Designing a minibinder against an SKP1 component POZ domain-containing protein

The target is an SKP1 component POZ domain-containing protein from the beetle Henosepilachna vigintioctopunctata, possibly just one domain of it. Its binding site spans helices and loops, with hydrophobic side chains alongside acidic and other polar ones.

Target sequence: MQYNSHFIVIKMPQMKLQSSDGKIFEVDMKIAKCSAFIKVILEDLGFVGQEGEGFPLSNVKSDTLEKVIKWATHHQDDPILTQNHYIYGKKRVMCIWDAEFLKENQDFLLDLMAAANYLDMKNLFDLTCEAYHQQYQDDNA

Starting binder, 79 residues: MLEFFKEILKSSKSAKDFFKALVKALKESDVDDEEAIEALEELIKIVKKNGVDNPDKEEVIIYLKTIIKVLKKRIKKRQ

Co-folded model of the target and the binder:
């Protein structure tokens, strides 16, 4: 099934985001709300989502934002594990997709970690933080 | 109102923290949108004049302008 006129009708509401270098991204609101910061923008401030040049993300460059959106798109339907939030010290099992995502984007690891922190994306932050710590230990071994 | 917004700015560690605290204050207050806009516009002037005592000045100004834009559209929608 290809994108064509038959599938445009089911497109979810979009939000415009502007990267720090001025590029505009149109993102499904469901995907954008993976960011708790953007959720505040949409739900508490009442930003309309499609206005003008979009909401300015002054600390996220376009190449990093593209990767954040790719990650959030893949994880938008992940189940929420309410019980596991209490397990101190337990390592998360990394799925194959995330392992490949990190491998593809090794050079952006700090940028992704900073963007996840800025956007309040806890799972992406934890993923990239663990990957960074592993990379640092390997480099110093 | 302006003094309250100034206190939020002084207590914030980042422009993002300032934005979130300001949005929460606006959501919880009974202050009308016109009064809020006037205070926010005055805060922009103060931030431009005084430089960086706290969060990144340019980022703060961007967020203040964005909030003002949303409030102005909200006023238009009611008319």
């Amino acid at each position: 099934m290809q994108y064509n006129s038959h599938f445009i009708v089911i497109k979810m509401p979009q939000m415009k985001l502007q990267s720090s270098d001025g590029k505009i991204f149109e993102v499904d609101m469901k995907i954008a709300k993976c960011s708790a910061f953007i959720k505040v923008i949409l739900e508490d401030l009442g930003f309309v989502g499609q206005e003008g040049e979009g909401f300015p993300l002054s600390n996220v460059k376009s190449d990093t934002l593209e990767k954040v959106i790719k990650w959030a798109t893949h994880h938008q339907d992940d189940p929420i594990l309410t019980q596991n939030h209490y397990i101190y010290g337990k390592k998360r099992v990394m799925c194959i997709w995330d392992a490949e995502f990190l491998k593809e984007n090794q050079d952006f690891l700090l940028d992704l970690m900073a963007a996840a922190n800025y956007l309040d994306m806890k799972n992406l932050f934890d993923l990239t933080c663990e990957a960074y710590h592993q990379q640092y230990q390997d480099d110093n071994a | 109102m302006l003094e309250f917004f100034k206190e939020i700015l002084k207590s914030s560690k980042s422009a993002k923290d300032f934005f979130k605290a300001l949005v929460k204050a606006l959501k919880e207050s009974d202050v009308d949108d016109e009064e809020a806009i006037e205070a926010l516009e005055e805060l922009i002037k103060i931030v431009k004049k005084n430089g960086v005592d706290n969060p990144d000045k340019e980022e703060v100004i961007i967020y203040l302008k964005t909030i003002i834009k949303v409030l102005k559209k909200r006023i238009k929608k009611r008319q």

Every structure here is predicted, and every outcome is computed from the modelled interface rather than measured.

At the start, binder helix 2 brings F19 and V23, and helix 4 brings I62, Y63, T66, I67 and V70, against a surface formed by target F37, V40, I41, L45, F47, F55 and P56. Binder K16 and K20 form salt bridges with target D120, as K27 does with target D44. Each round mutates the working design, the best binder so far, and is compared with it.

Round 1. Problem: What does I62A, in binder helix 4, do to the interface? Solution: It scores below the working design and is dropped. Isoleucine rests against target P56, whereas the much smaller alanine meets target N59 and Y118 in a shifted pose. Binder K16 also loses its hold on target F37 and Y118, so the larger side chain may help keep the binder in register.

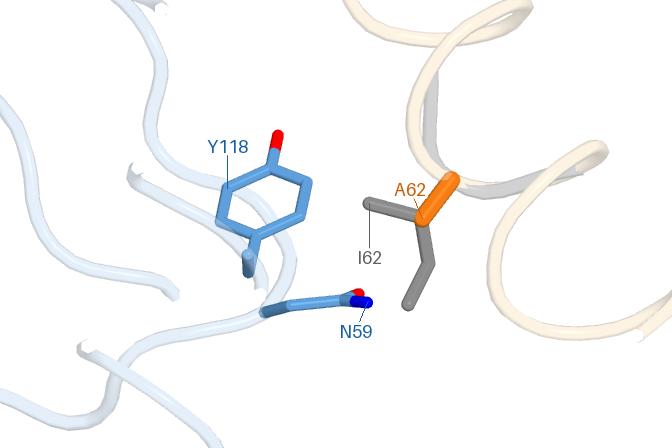
I62A near target N59 and Y118, with the old binder laid onto the new pose; in close-ups the old side chain is gray, the new one orange and target residues blue. The close-ups each come from a single predicted structure, whose polar contacts are dashed; some don't hold up in repeat predictions, and the text doesn't count them.

Round 2. Problem: How does T66V, a turn further along helix 4, fare? Solution: The modelled interface is about as good as before, and T66 stays. Valine replaces threonine's hydroxyl with a methyl group, keeps the contacts with target F47 and F55, and adds P56. The hydroxyl appears dispensable, but the extra hydrophobic contact brings no clear gain.

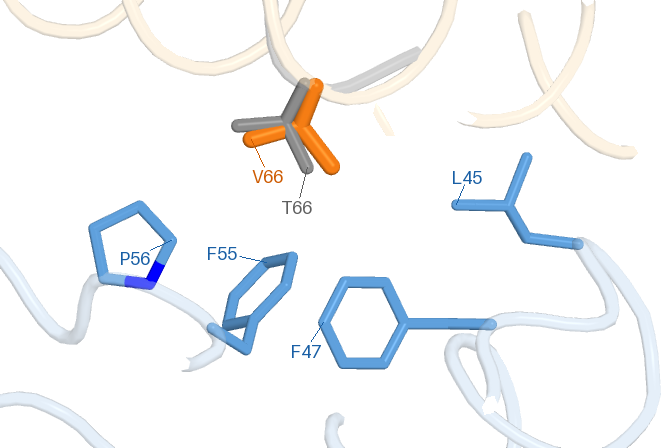
T66V with target L45, F47, F55 and P56.

Round 3. Problem: What follows from I67L in helix 4? Solution: The mutation is predicted to impair binding and is set aside. Isoleucine sits against target L45, which leucine only grazes. The pose moves, and binder K16 lets go of target F37 and Y118. Since the two side chains are isomers, the position of the branch probably matters here.

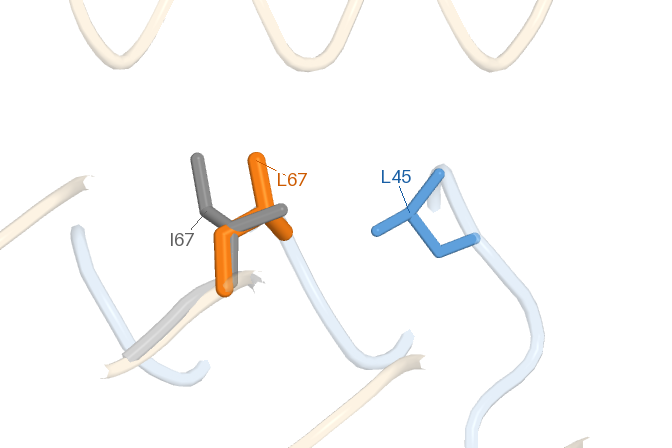
I67L beside target L45, with the old binder overlaid on the new pose.

Round 4. Problem: How does the design respond to V70W in helix 4? Solution: The modelled interface deteriorates sharply, so V70 remains. Valine touches target L45 and F47, but tryptophan keeps only L45, and binder I67 loses its own contact with that leucine. A new salt bridge from binder K69 to target E53 does not compensate. The indole may be too bulky for this spot.

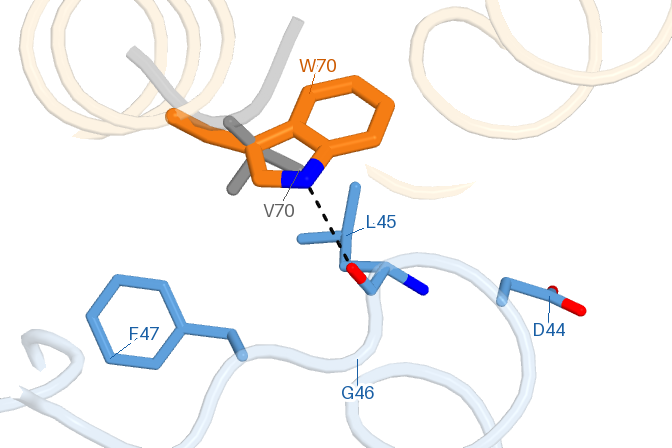
V70W with target D44, L45, G46 and F47.

Round 5. Problem: What about V70I at the same position? Solution: It scores far below the working design and is discarded. Isoleucine touches target L45 and F47 just as valine does, and binder R74 gains a hydrogen bond to the backbone of target L45. These contacts do not explain why one added carbon costs so much.

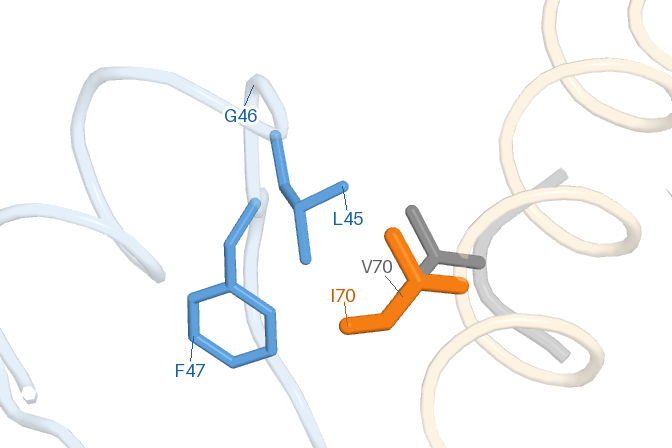
V70I with target L45, G46 and F47.

Round 6. Problem: What is the effect of E59N, which removes a negative charge from helix 4? Solution: It is predicted to impair binding, and E59 stays. Glutamate only skims target S58, N59 and Y118, while the new asparagine hydrogen-bonds to target N59 and leans on Y118. However, binder K16 loses target F37 and its bond to the Y118 backbone, and binder F19 loses target L45. Those losses may outweigh the local gain.

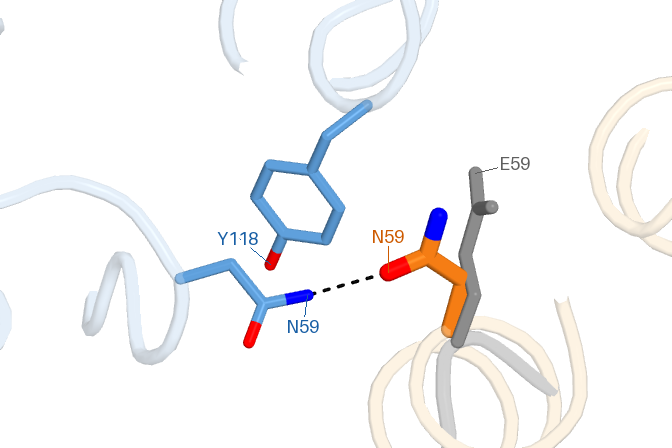
Binder E59N near target N59 and Y118, with the old binder overlaid on the new pose.

Round 7. Problem: How does K16L, in helix 2, compare? Solution: The modelled interface deteriorates greatly, and lysine is retained. K16 lies against target F37 and Y118, hydrogen-bonds to the backbone of N117 and Y118, and pairs with the charge of D120. Leucine has neither a charge nor a side-chain donor, and merely touches D120. The pose shifts, taking binder F19 off target L45 and F55, which suggests that lysine acts as an anchor.

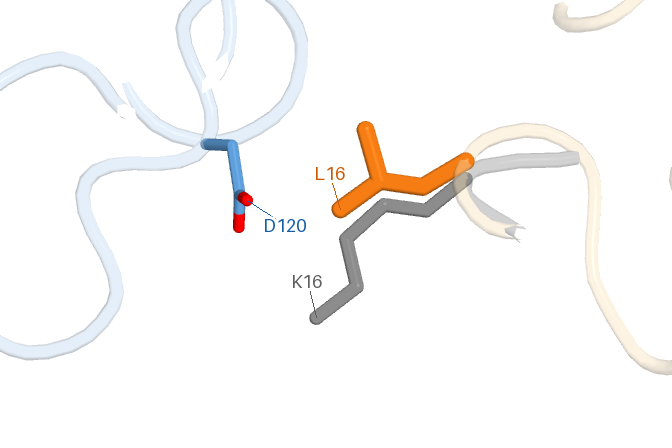
K16L beside target D120, with the old binder overlaid on the new pose.

Round 8. Problem: What happens when K20L in helix 2 is combined with E59K in helix 4? Solution: The pair scores below the working design, and neither is kept. Binder position 20 trades target F37 and the D120 salt bridge for contact with V40. The new K59 hydrogen-bonds to the side chain and backbone of target N117, where glutamate made only glancing contacts nearby. The pose moves, and binder K16 loses its backbone bonds to target N117 and Y118. Neither mutation can be blamed alone.

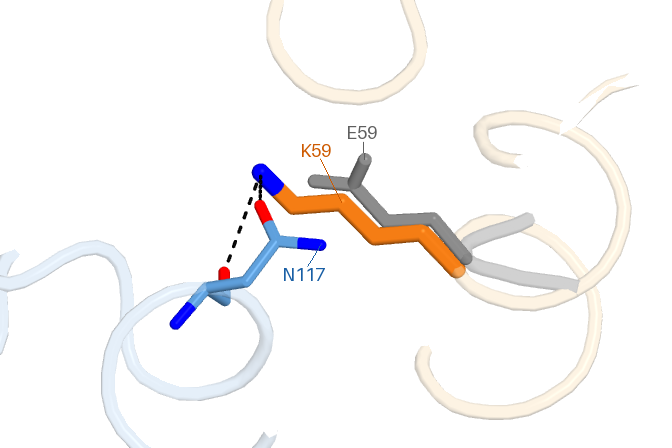
E59K beside target N117, with the old binder overlaid on the new pose.

Round 9. Problem: What does F19N do in helix 2? Solution: It is predicted to impair binding and is not carried forward. Phenylalanine spreads across target F37, I41, L45 and F55, whereas asparagine reaches only F37 and the binder shifts. A short, polar amide is probably a poor partner for this hydrophobic patch.

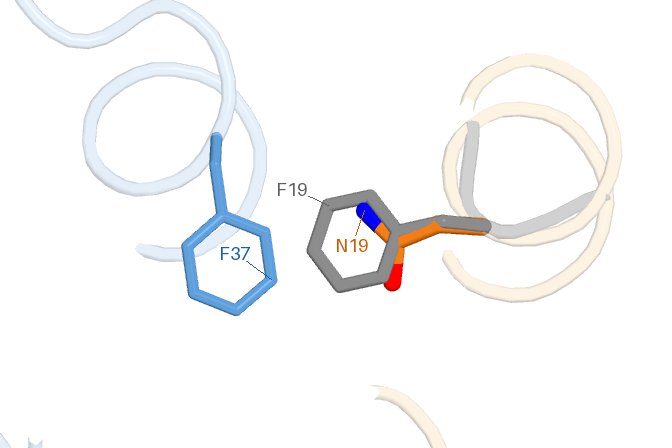
F19N beside target F37, with the old binder overlaid on the new pose.

Round 10. Problem: How do E59R and Y63P, both in helix 4, fare together? Solution: They score far below the working design and are dropped. Binder Y63 touches target F37 and F55 and hydrogen-bonds to Y118, while proline retains only F37. Arginine, like the glutamate before it, makes little contact, just brushing target N117. The pose shifts and binder K16 loses its bonds to the target backbone. Proline may distort the helix, though its effect is not isolated.

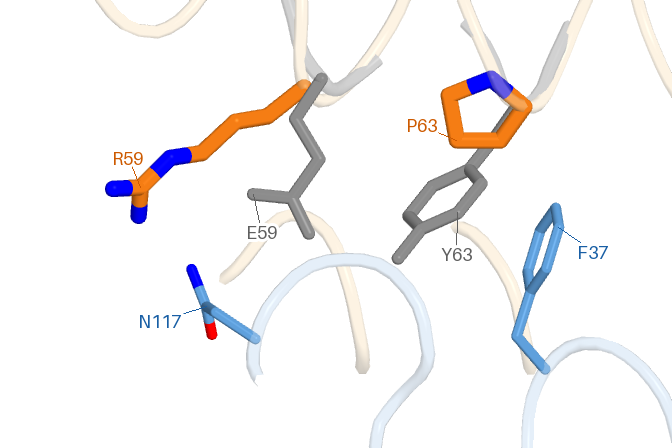
Y63P and E59R with target F37 and N117, with the old binder overlaid on the new pose.

Round 11. Problem: What does V70R, a positive charge in helix 4, bring? Solution: It is predicted to impair binding severely, so valine stays. Arginine touches target L45 and G46 and hydrogen-bonds to their backbone, but gives up valine's contact with F47. Tryptophan, isoleucine and arginine differ in chemistry yet are all larger than valine, so a tight size limit is a plausible inference.

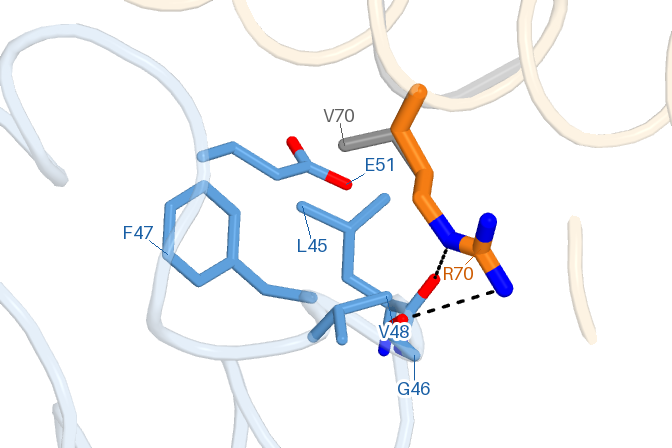
V70R with target L45, G46, F47, V48 and E51.

Round 12. Problem: How does T66S in helix 4 compare? Solution: It scores about level with the working design, which keeps threonine. Lacking the methyl group, serine holds on to target F55 but loses F47. That particular contact with F47 seems to contribute little.

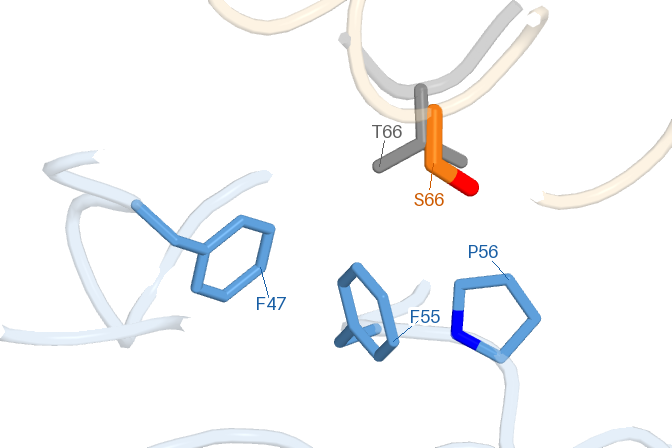
T66S with target F47, F55 and P56.

Round 13. Problem: What results from K16M in helix 2? Solution: The modelled interface deteriorates badly, and K16 remains. Methionine touches target F37 and D120, but cannot reproduce lysine's salt bridge or its bonds to the N117 and Y118 backbone. The pose moves, and binder Y63 loses its hydrogen bond to target Y118. Together with K16L, this points to the charged amino group as the important feature.

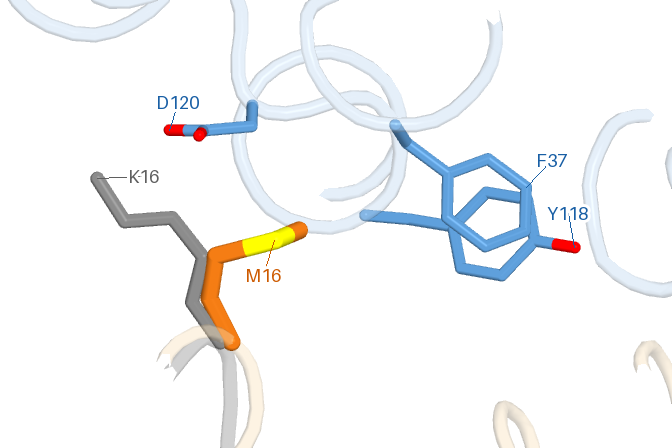
K16M with target F37, Y118 and D120, with the old binder overlaid on the new pose.

Round 14. Problem: What is the effect of V23A in helix 2? Solution: It scores above the working design and is carried forward. Valine presses against target V40, D44 and L45, which alanine only skims. Elsewhere, binder K69 gains a salt bridge with target E53, while binder K73 leaves target E51. Less bulk may let the helices settle more favorably, even though local contact decreases.

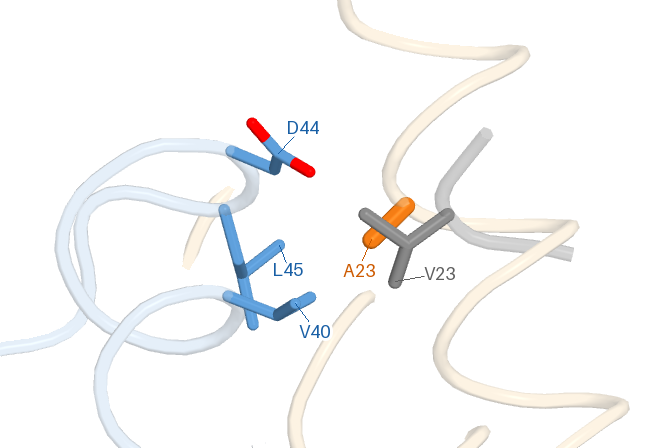
V23A with target V40, D44 and L45.

Round 15. Problem: With A23 in place, how does F19L in helix 2 fare? Solution: The modelled interface improves, and L19 joins the working design. Leucine keeps phenylalanine's contacts with target F37, I41 and F55 but not L45. Binder A23 now nestles against target D44 and L45, and binder K27 hydrogen-bonds to the backbone of target E43. Unlike asparagine, leucine trims the side chain while staying hydrophobic, which may let helix 2 sit closer.

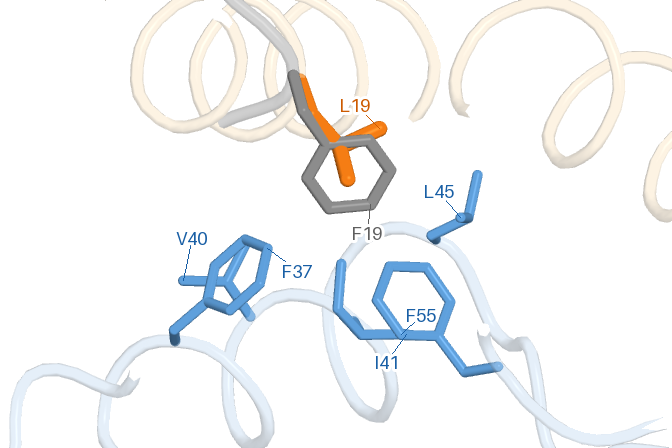
F19L with target F37, V40, I41, L45 and F55.

Round 16. Problem: What follows from K69D, a charge reversal in helix 4? Solution: It scores far below the working design and is rejected. Lysine's salt bridge with target E53 disappears, and aspartate lies against target P56 instead. In the shifted pose, binder K16 loses target F37 and its backbone bonds to N117 and Y118. Replacing attraction with repulsion near E53 is a likely cause.

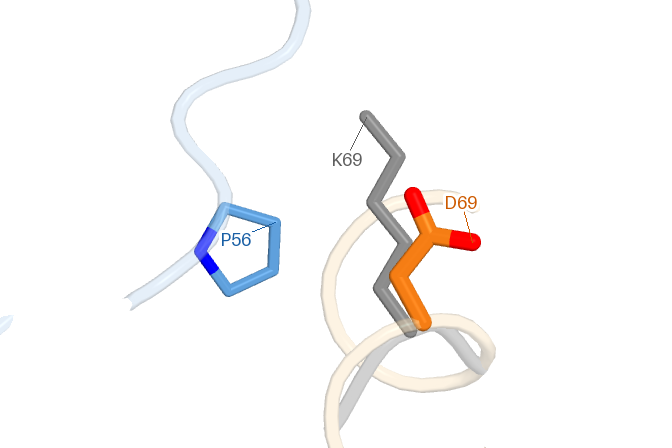
K69D beside target P56, with the old binder overlaid on the new pose.

Round 17. Problem: What does L26I do in helix 2? Solution: It is predicted to impair binding, so leucine stays. Neither side chain touches the target consistently, yet binder A23 loses contact with target D44, and binder K27 loses its bond to the target E43 backbone. The effect is presumably indirect, perhaps because a beta-branched residue alters how the helix sits.

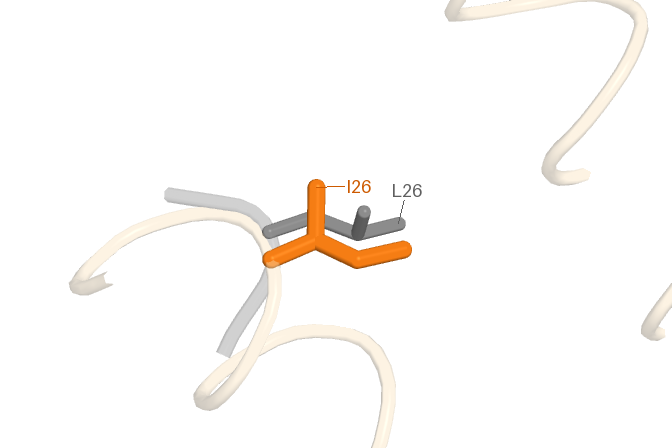
L26I, with no target residue close enough to be drawn.

Round 18. Problem: How does the design respond to T66W in helix 4? Solution: Predicted binding is essentially unchanged, and T66 is retained. Threonine touches target F47 and F55, while tryptophan covers I41, L45, F55 and P56. Binder R74 gains a bond to the backbone of target L45, but binder A23 and K27 lose their links to target D44 and E43, respectively. Gains and losses may cancel at what seems a tolerant position.

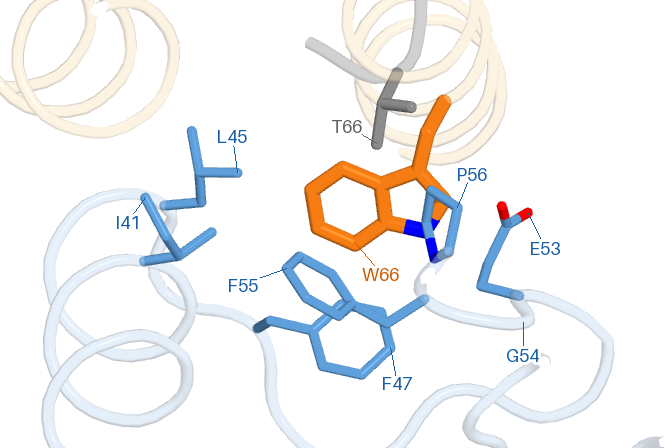
T66W with target I41, L45, F47, E53, G54, F55 and P56.

Round 19. Problem: What happens when Y63F and K73R are made together in helix 4? Solution: The pair is predicted to improve binding, and both enter the working design. Phenylalanine keeps tyrosine's contact with target F55 but lacks the hydroxyl that bonded to Y118. Where K73 only brushed target Q50, arginine lies against it, hydrogen-bonds to it and forms a salt bridge with target E53. The guanidinium group plausibly suits this polar loop, but neither mutation is tested alone, so the credit belongs to the pair.

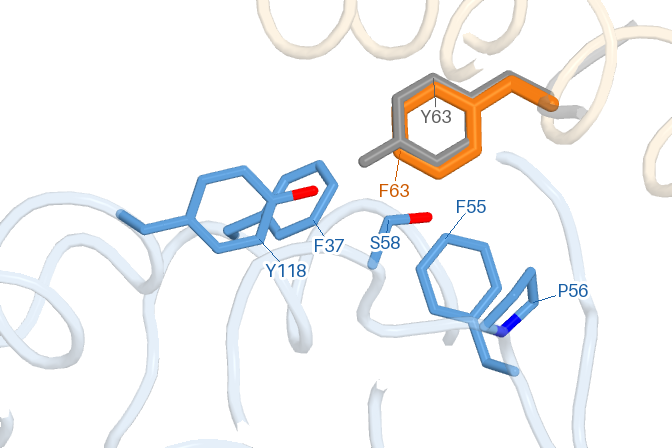
Y63F with target F37, F55, P56, S58 and Y118.

The best design overall carries F19L, V23A, Y63F and K73R. It scores far above the starting binder, and its interface is predicted with confidence.

Final binder: MLEFFKEILKSSKSAKDFLKALAKALKESDVDDEEAIEALEELIKIVKKNGVDNPDKEEVIIFLKTIIKVLKRRIKKRQ

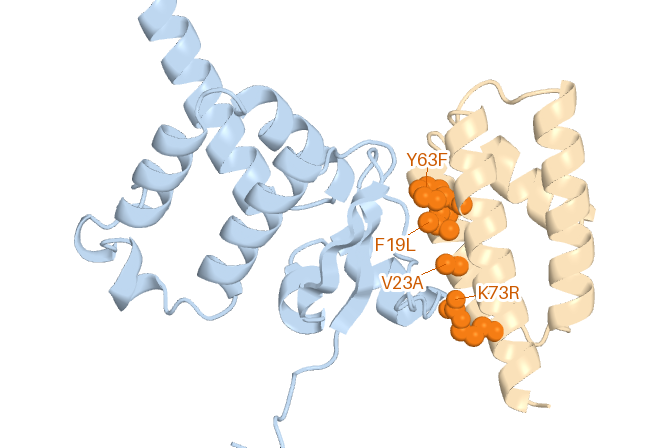
The whole final complex, with the target pale blue, the binder pale orange and the side chains that differ from the start as orange spheres.

Against this target, the predictions favor a closely fitted hydrophobic center with positive charges on either side. On helix 2, they favor lysine at binder position 16, where it pairs with target D120 and bonds to the backbone of N117 and Y118. Binder K20 and K27 add salt bridges to target D120 and D44, though neither is tested alone. Leucine is preferred at position 19, against target F37, I41 and F55, together with a small alanine at 23, beside target D44 and L45.

On helix 4, the predictions favor I62 against target P56, I67 against target L45, and V70 against target L45 and F47. Binder E59 is best left in place, and ends up hydrogen-bonded to target N59 and Y118. Binder K69 supplies a positive charge for target E53, while F63, on target F55, and R73, at target Q50 and E53, are favored as a pair. Position 66 accepts serine, valine or tryptophan without clear benefit.

The changes to avoid, by these predictions, are uncharged replacements at binder position 16, a small polar residue at 19, alanine at 62, a negative charge at 69, larger side chains at 70 and probably proline within helix 4. Even swapping leucine and isoleucine at 26 or 67 is unfavorable, so shape appears to count for more here than simply adding contacts.